# Side-chain swaps in a minibinder against a TnpR family protein

The target is an IS1096 element passenger TnpR family protein from Micromonospora.

Target sequence: MRPDPAGGGSLSIEVELVAGRGRSWWPRPGRVFAAGPTHTFAQLAEAVDRAFGRWDLDHLRMFVLPGGVEVSWSAWQDGPAFPGTHDGRRARLDLLTPGSCFAYVFDFGADWTHLCTIRRVSGTTCPPAVPALRGSWGDGPEQHGRDTADGTGHDAPAGLPPLLSSWRHLT

Starting minibinder sequence: SNPFAELSHRFNQLMVEISKAPPEEFDALIEEFEEEYEEMLEGLDEEEAELEIKSTEQFMRMLEKFIKRRQ

In silico complex, binder last:
């Protein structure tokens, strides 16, 4: 295996479902991905959505990064979905700060909101060709299920900080 | 047809329409959406409708902030 010359080895990204369809999801279902700094946010989102069993993919998507940096795109148009944001099909994961958290929103109607955490960075591990699932826990809800109202999700325990709500207000 | 899929697509479509429209068209676009939304809610049971209304309130707050930035 050849060393990655730019220190752009692999990233380990943990993604937890926090909210959607009018609910806070607790315990949070989660997925872990191996990715590289030259992958795009759209590639990461594709891996996330498939790992959560989403099949209706023609929706708005957005990542919210530290410092108010926003990434957006849709299935209907070239470029970013919203003015002043990066295009998710071009913006790369090298915008991420190691050790940071960021948010992912899929489908602004259902508001499937995820907390993404960079858990590890390896400069010597070759990343996969596209972001790849490496771990999984908890059942995710059916994307458009009529029984989501009686699913496994519960409101988060009182006293937990609402981390992602503060990030949504940065737009 | 799946009413949740239809509602979800309509929300995403409204956001795109607002992002491209001049400000004088916003009220008409939102009014048309609200009429369609209320009809779609009639296809849901009470618990389902409560969840969709809650999600919609959060969406509408985000839309208001987006509109203010266009001004």
């Amino acid at each position: 295996m050849r060393p990655d010359p730019a220190g752009g080895g692999s990233l380990s990204i943990e993604v937890e479902l926090v909210a959607g369809r009018g609910r806070s999801w607790w315990p949070r279902p989660g997925r872990v991905f191996a990715a590289g700094p030259t992958h795009t946010f759209a590639q990461l989102a594709e891996a996330v959505d498939r790992a959560f069993g989403r099949w209706d993919l023609d929706h708005l998507r957005m990542f919210v990064l530290p410092g108010g940096v926003e990434v957006s795109w849709s299935a209907w148009q070239d470029g970013p979905a919203f003015p002043g944001t990066h295009d998710g099909r071009r913006a790369r994961l090298d915008l991420l700060t190691p050790g940071s958290c960021f948010a992912y929103v899929f489908d602004f109607g259902a508001d499937w909101t995820h907390l993404c955490t960079i858990r590890r960075v390896s400069g010597t591990t070759c990343p996969p060709a596209v972001p790849a699932l490496r771990g999984s826990w908890g059942d995710g809800p059916e994307q458009h299920g009529r029984d989501t109202a009686d699913g496994t999700g519960h409101d988060a325990p009182a006293g937990l900080p609402p981390l992602l709500s503060s990030w949504r207000h940065l737009t | 047809s799946n009413p949740f899929a239809e509602l979800s697509h309509r929300f995403n479509q409204l956001m795109v329409e607002i992002s491209k429209a001049p400000p004088e068209e916003f009220d008409a676009l939102i009014e048309e959406f609200e009429e369609e939304y209320e009809e779609m809610l009639e296809g849901l049971d009470e618990e389902e409708a409560e969840l969709e209304i809650k999600s919609t309130e959060q969406f509408m707050r985000m839309l208001e902030k987006f509109i203010k930035r266009r001004q």

All structures and rankings here come from computed predictions, not from measurements.

## Phe66Leu

What happens when the binder's Phe66, in helix 3, becomes leucine?

The mutant ranks better and becomes the current lead. Phenylalanine lies against the target's Phe82 and Pro83, while leucine touches only Phe82. Binder Met15 replaces Phe59 against target Phe108, and binder Met62 reaches target Trp167, so the smaller hydrophobic residue may let its neighbours settle more favorably.

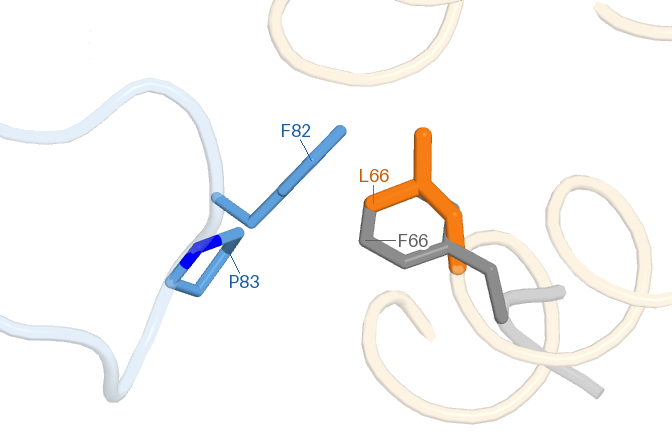
Phe66Leu beside target Phe82 and Pro83, with the old side chain gray, the new one orange and target residues blue. In every panel, a dashed line is a polar contact in that particular model; some don't hold up in repeat predictions, and the text doesn't count them.

## Asn12Leu

How does leucine fare in place of Asn12 in helix 1?

Predicted affinity is far lower. Asparagine hydrogen-bonds to the target's His59 and Asp107 and to the backbone of Leu60 and Phe108. The mutant cannot be placed reliably, probably because a leucine side chain can make none of these bonds.

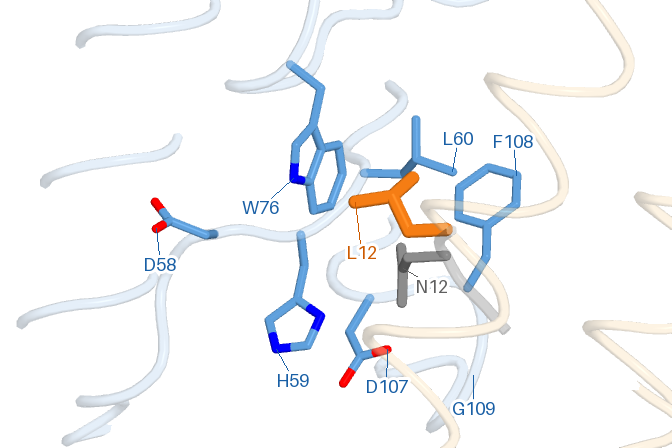
Asn12Leu, laid onto the earlier design's pose, near target His59, Leu60, Asp107 and Phe108.

## Glu52Arg

What follows from exchanging Glu52 in helix 3 for arginine?

The design ranks worse than the current lead. Glutamate forms a salt bridge with target Arg21, and the mutant has no dependable binding arrangement. The likely cause is that an attraction becomes a repulsion between positive charges.

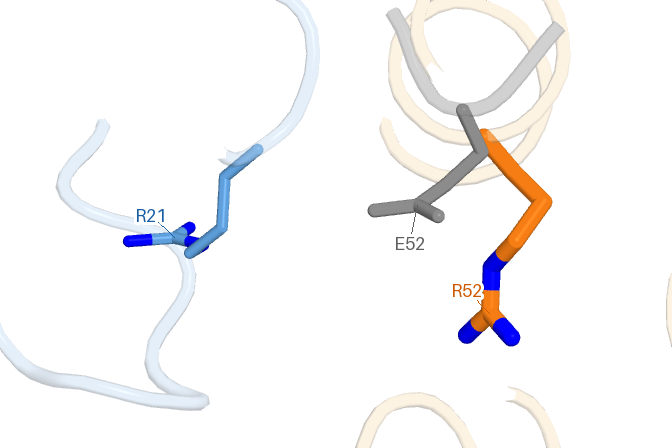
Glu52Arg beside target Arg21.

## His9Asp and Asn12Ala

What if helix 1 takes aspartate at position 9 and alanine at 12?

The pair is predicted to diminish binding greatly. His9 hydrogen-bonds to target Asp56, which an aspartate could repel, and alanine lacks the amide that ties Asn12 to the target loop around His59. The mutant's placement is uncertain, and either swap could be responsible.

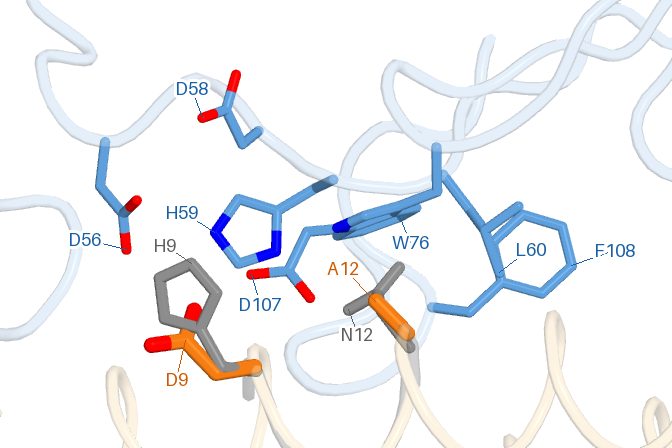
His9Asp and Asn12Ala, laid onto the earlier design's pose, near target Asp56, His59 and Trp76.

## Glu48Asp and Lys54Gly

How does the design respond to aspartate at 48 and glycine at 54, both in helix 3?

The modelled interface deteriorates. In the current lead, Glu48 pairs with target Arg146 and Lys54 rests on target Gly22; the mutant's contacts cannot be assigned with confidence. A shorter acid may fall short of the arginine, and glycine may loosen the helix, but the effects are not separated.

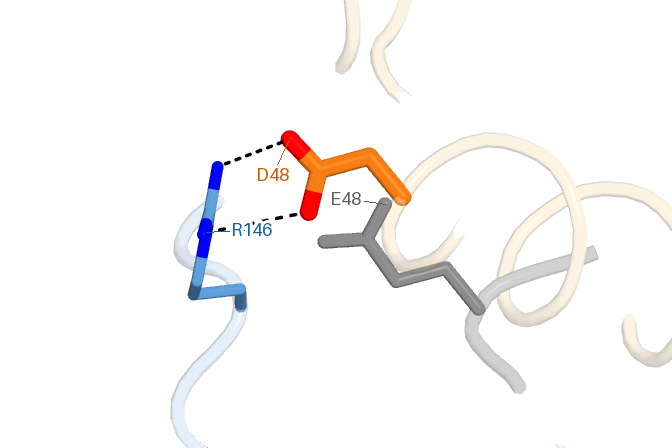
Glu48Asp beside target Arg146.

## Glu52Lys

What does lysine do in place of the binder's Glu52?

This mutant is predicted to bind much more weakly. Like arginine, lysine cannot keep the salt bridge to target Arg21, and no convincing complex emerges. Together the two results suggest that this position needs its negative charge.

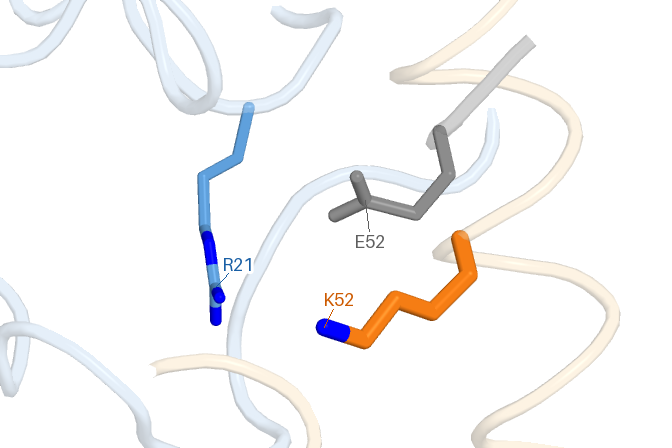
Glu52Lys beside target Arg21.

## Phe4Asn and His9Gln

Where does a mutant with asparagine at 4 and glutamine at 9 rank?

It ranks worse. In helix 1, Phe4 nestles against the target's Arg21, His144, Gly145 and Arg146, while His9 meets its Asp56 and His59. A small amide probably cannot cover the ring's surface, though with two swaps and no trustworthy model the cause stays open.

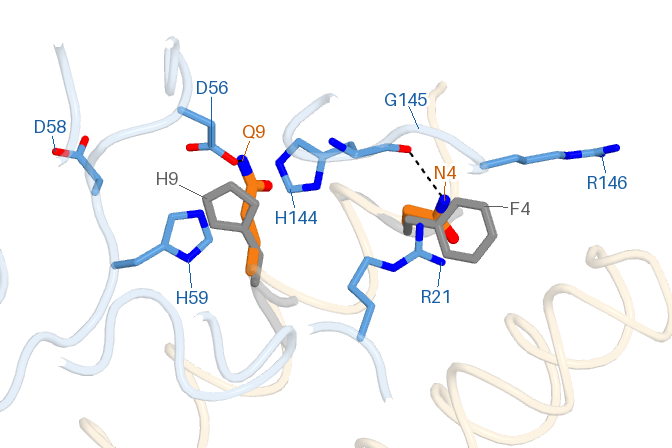
Phe4Asn and His9Gln near target Arg21, Asp56, His59, His144 and Arg146.

## Ala5Asp

What is the effect of aspartate in place of Ala5 in helix 1?

Predicted affinity is lower. Alanine's methyl group touches target His144, and the mutant has no well-defined placement. Aspartate may be costly to bury here, especially with the target's acidic Asp56 nearby.

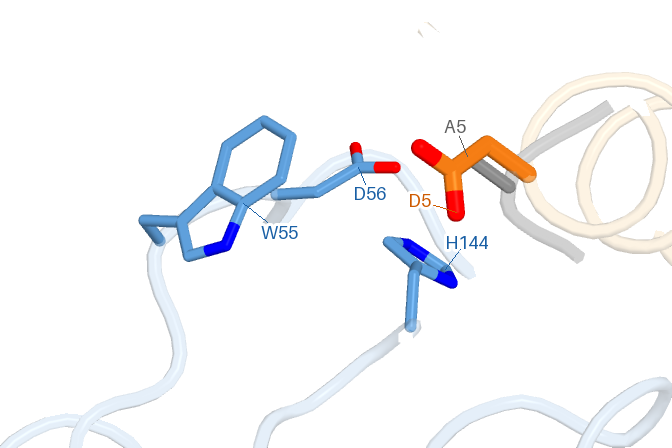
Ala5Asp near target Trp55, Asp56 and His144.

## Met62Val

How does valine compare with the binder's Met62 in helix 3?

The ranking is essentially unchanged, and the current lead keeps methionine. Of the target's Phe108, Trp167 and Leu170, valine retains only Phe108. Other contacts rearrange: binder Phe11 gains target Phe108, for example, while binder Ser8 loses its bond to target His59. Gains and losses may roughly cancel.

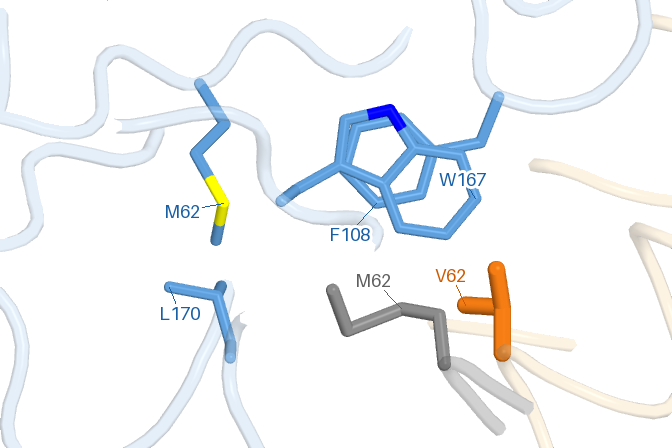
The binder's Met62Val near the target's Met62, Phe108, Trp167 and Leu170.

## Phe4Tyr

What comes of adding a hydroxyl to the binder's Phe4, making it tyrosine?

The swap is predicted to diminish binding. The ring still meets target Arg21, His144 and Arg146 but leaves Gly145, and binder Met62 loses target Leu170. The site seems to suit the plain ring, although these small changes explain the result only partly.

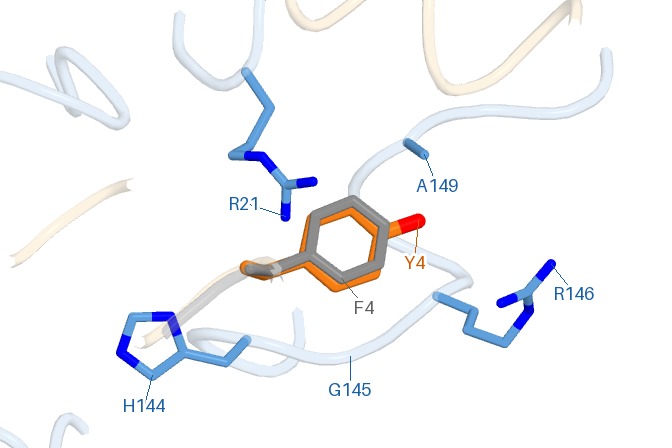
Phe4Tyr near target Arg21, His144, Gly145 and Arg146.

## Glu48Tyr and Met62Asp

What if helix 3 carries tyrosine at 48 and aspartate at 62?

The mutant ranks worse. Tyrosine cannot form Glu48's salt bridge with target Arg146, and aspartate brings a charge where methionine touches the target's hydrophobic Phe108, Trp167 and Leu170. Either could hurt, and the modelled complex is too uncertain to say which.

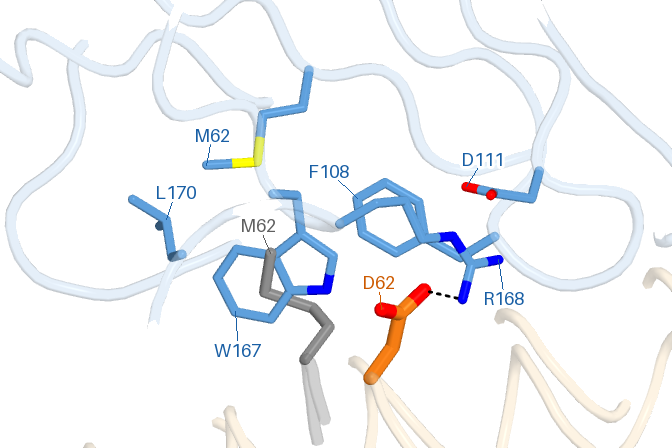
The binder's Met62Asp near target Phe108, Asp111, Trp167 and Leu170.

## Gln58Asn

How does shortening Gln58 in helix 3 to asparagine turn out?

The modelled interface improves, and this swap joins Phe66Leu in the current lead. Glutamine only grazes target Asp111 and Arg168, and asparagine just brushes Asp111. Binder Met62 also loses target Leu170, so the contacts do not explain the gain.

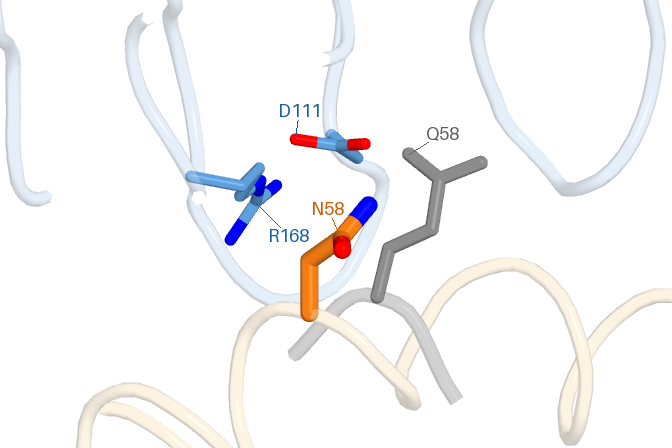
Gln58Asn near target Asp111 and Arg168.

## Phe59Asn

What happens with asparagine at the neighbouring binder position, Phe59?

The design is predicted to bind more weakly. Phenylalanine only skims target Phe108, whereas asparagine hydrogen-bonds to the backbone of target Gly109. The binder shifts, gaining a salt bridge from its Asp45 to target Arg146 but losing the bonds from Ser8 to target Asp107 and from Asn12 to target His59. Those losses may outweigh the gains.

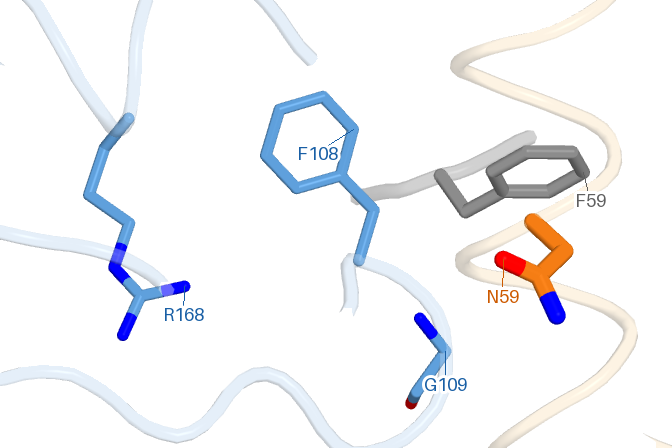
Phe59Asn near target Phe108, Gly109 and Arg168.

## Ser8Ile

How does isoleucine fare in place of Ser8 in helix 1?

It ranks far worse. Serine's hydroxyl bonds to both His59 and Asp107 of the target, and the mutant finds no reliable fit. Isoleucine cannot make those bonds and is probably too bulky for this polar spot.

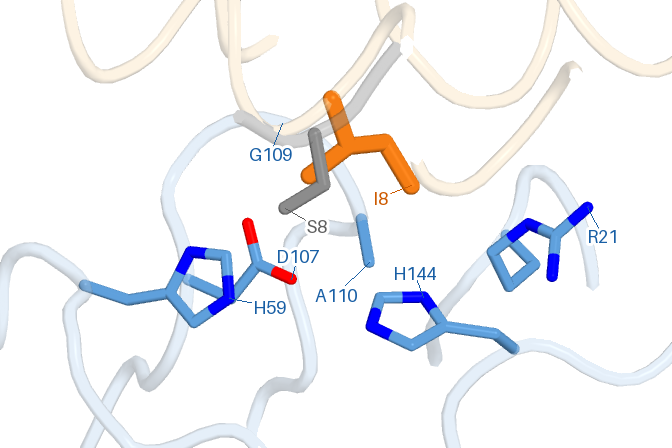
Ser8Ile near target His59, Asp107, Gly109 and His144.

## Ala5Phe and Ser55Arg

What results from pairing phenylalanine at 5, in helix 1, with arginine at 55, in helix 3?

The modelled interface deteriorates sharply. Phe5 keeps alanine's contact with target His144 and adds Trp55 and Asp56. Arg55 keeps serine's bond to the backbone of target Gly109 but puts a positive charge close to target Arg21. Repulsion is a plausible cause, though neither swap is tested alone.

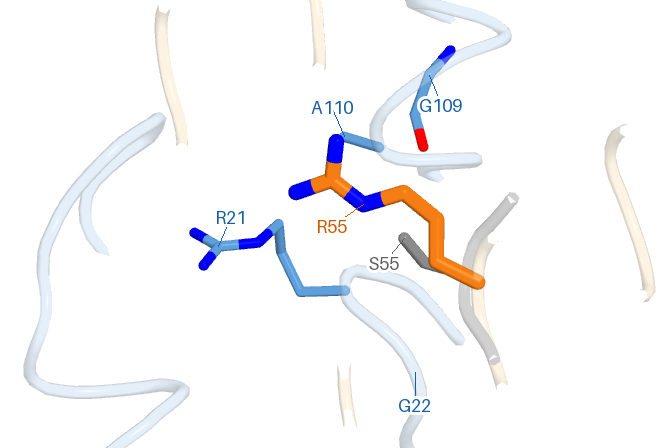
Ser55Arg near target Arg21, Gly22, Gly109 and Ala110.

## Ser55Phe

And if the binder's Ser55 alone changes, this time to phenylalanine?

Predicted affinity is much lower. Serine sits against target Arg21 while bonding to the Gly109 backbone, and the mutant cannot be positioned with confidence. Since phenylalanine is uncharged, limited room may be a problem for both it and arginine.

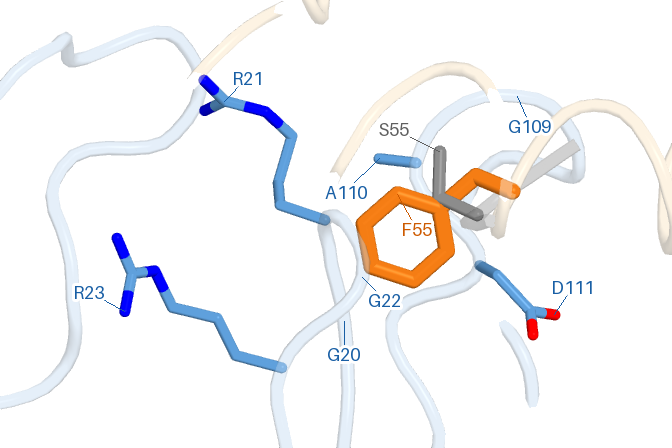
Ser55Phe, laid onto the earlier design's pose, near target Arg21, Gly109 and Ala110.

## Asn12Thr and Leu51Tyr

How does the design respond to threonine at 12, in helix 1, with tyrosine at 51, in helix 3?

The pair is predicted to boost binding greatly, and both swaps enter the current lead. Threonine preserves asparagine's hydrogen bond to target His59, which leucine and alanine cannot offer, and its contact with Trp76. Tyr51 stays on target Arg23 but gives up leucine's contact with Gly22.

Elsewhere, binder Lys20 reaches target Trp76, and binder Lys65 forms a salt bridge with target Glu70 and leans on Phe82, while binder Met62 leaves target Trp167. The added contacts may underlie the gain, but neither swap can be credited alone.

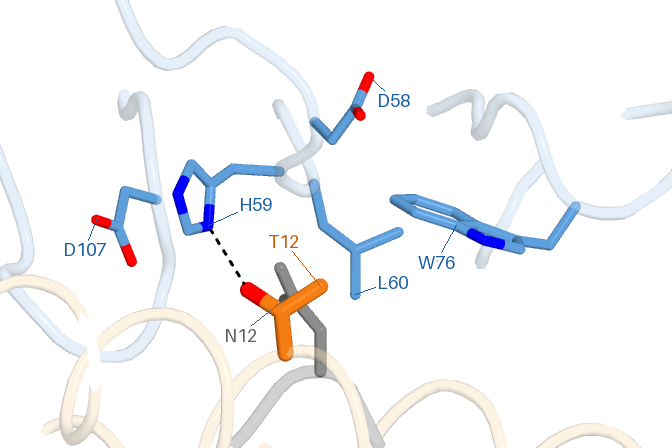
Asn12Thr near target His59, Leu60, Trp76 and Asp107.

## Met15Tyr

What does tyrosine do in place of Met15 in helix 1?

The mutant ranks far worse and is not carried forward. Methionine lies against target Leu60 and Phe108. Tyrosine keeps Leu60, trades Phe108 for Trp76, and hydrogen-bonds to the target's Gln77 and Ala81 backbone. However, binder His9 loses its hold on target Asp56 and His59, suggesting that the larger ring disturbs the seating of helix 1.

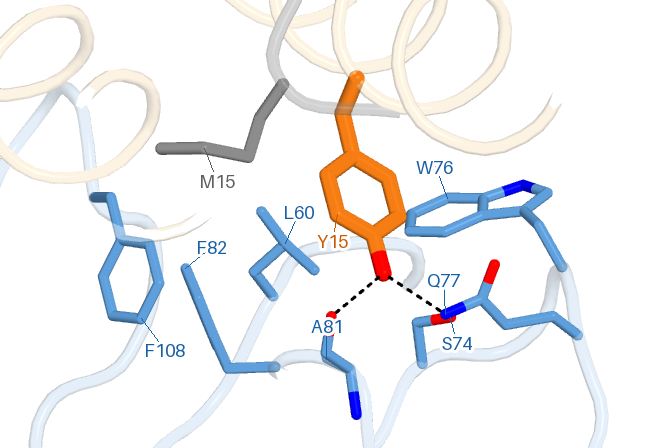
Met15Tyr near target Leu60, Trp76, Gln77, Ala81 and Phe108.

## What the target wants from a binder

The best design overall carries Asn12Thr, Leu51Tyr, Gln58Asn and Phe66Leu. It ranks far better than the start, and its interface is predicted with confidence.

Final sequence: SNPFAELSHRFTQLMVEISKAPPEEFDALIEEFEEEYEEMLEGLDEEEAEYEIKSTENFMRMLEKLIKRRQ

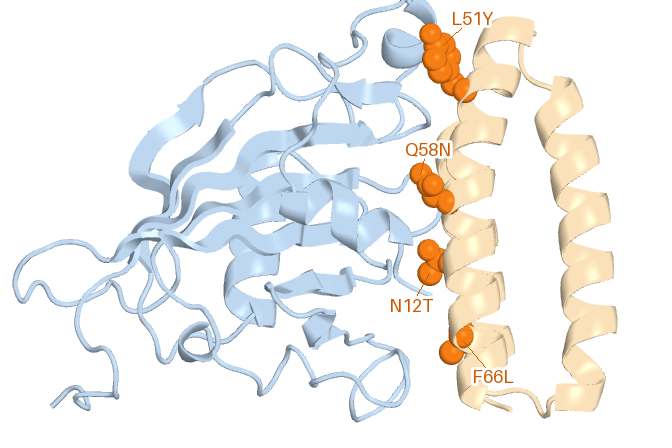
The final complex, with the target pale blue, the binder pale orange and side chains that differ from the start as orange spheres.

In helix 1, the predictions favor small hydrogen-bonding residues, Ser8 and Thr12, facing target His59, with His9 beside target Asp56. Hydrophobic residues flank them: a plain phenylalanine at 4 and alanine at 5 against target His144, and a flexible methionine at 15 against target Leu60 and Phe108.

In helix 3, they favor glutamate at 52 opposite target Arg21 and a small serine at 55 beside the target's Gly109 backbone. Glu48 opposite target Arg146 and Tyr51 on target Arg23 have support only from paired swaps. Asparagine suits position 58 near target Asp111, and hydrophobic residues at 59, 62 and 66 cover target Phe108 and Phe82, with valine tolerated at 62 and leucine preferred to phenylalanine at 66.

The predictions argue against positive charge at binder position 52, aspartate at 5, nonpolar replacements at 8 or 12, bulk at 55, tyrosine at 4 or 15, and asparagine at 59. New hydrogen bonds appear to be a poor trade when they cost helix 1 its existing contacts around the target's Asp56, His59 and Asp107.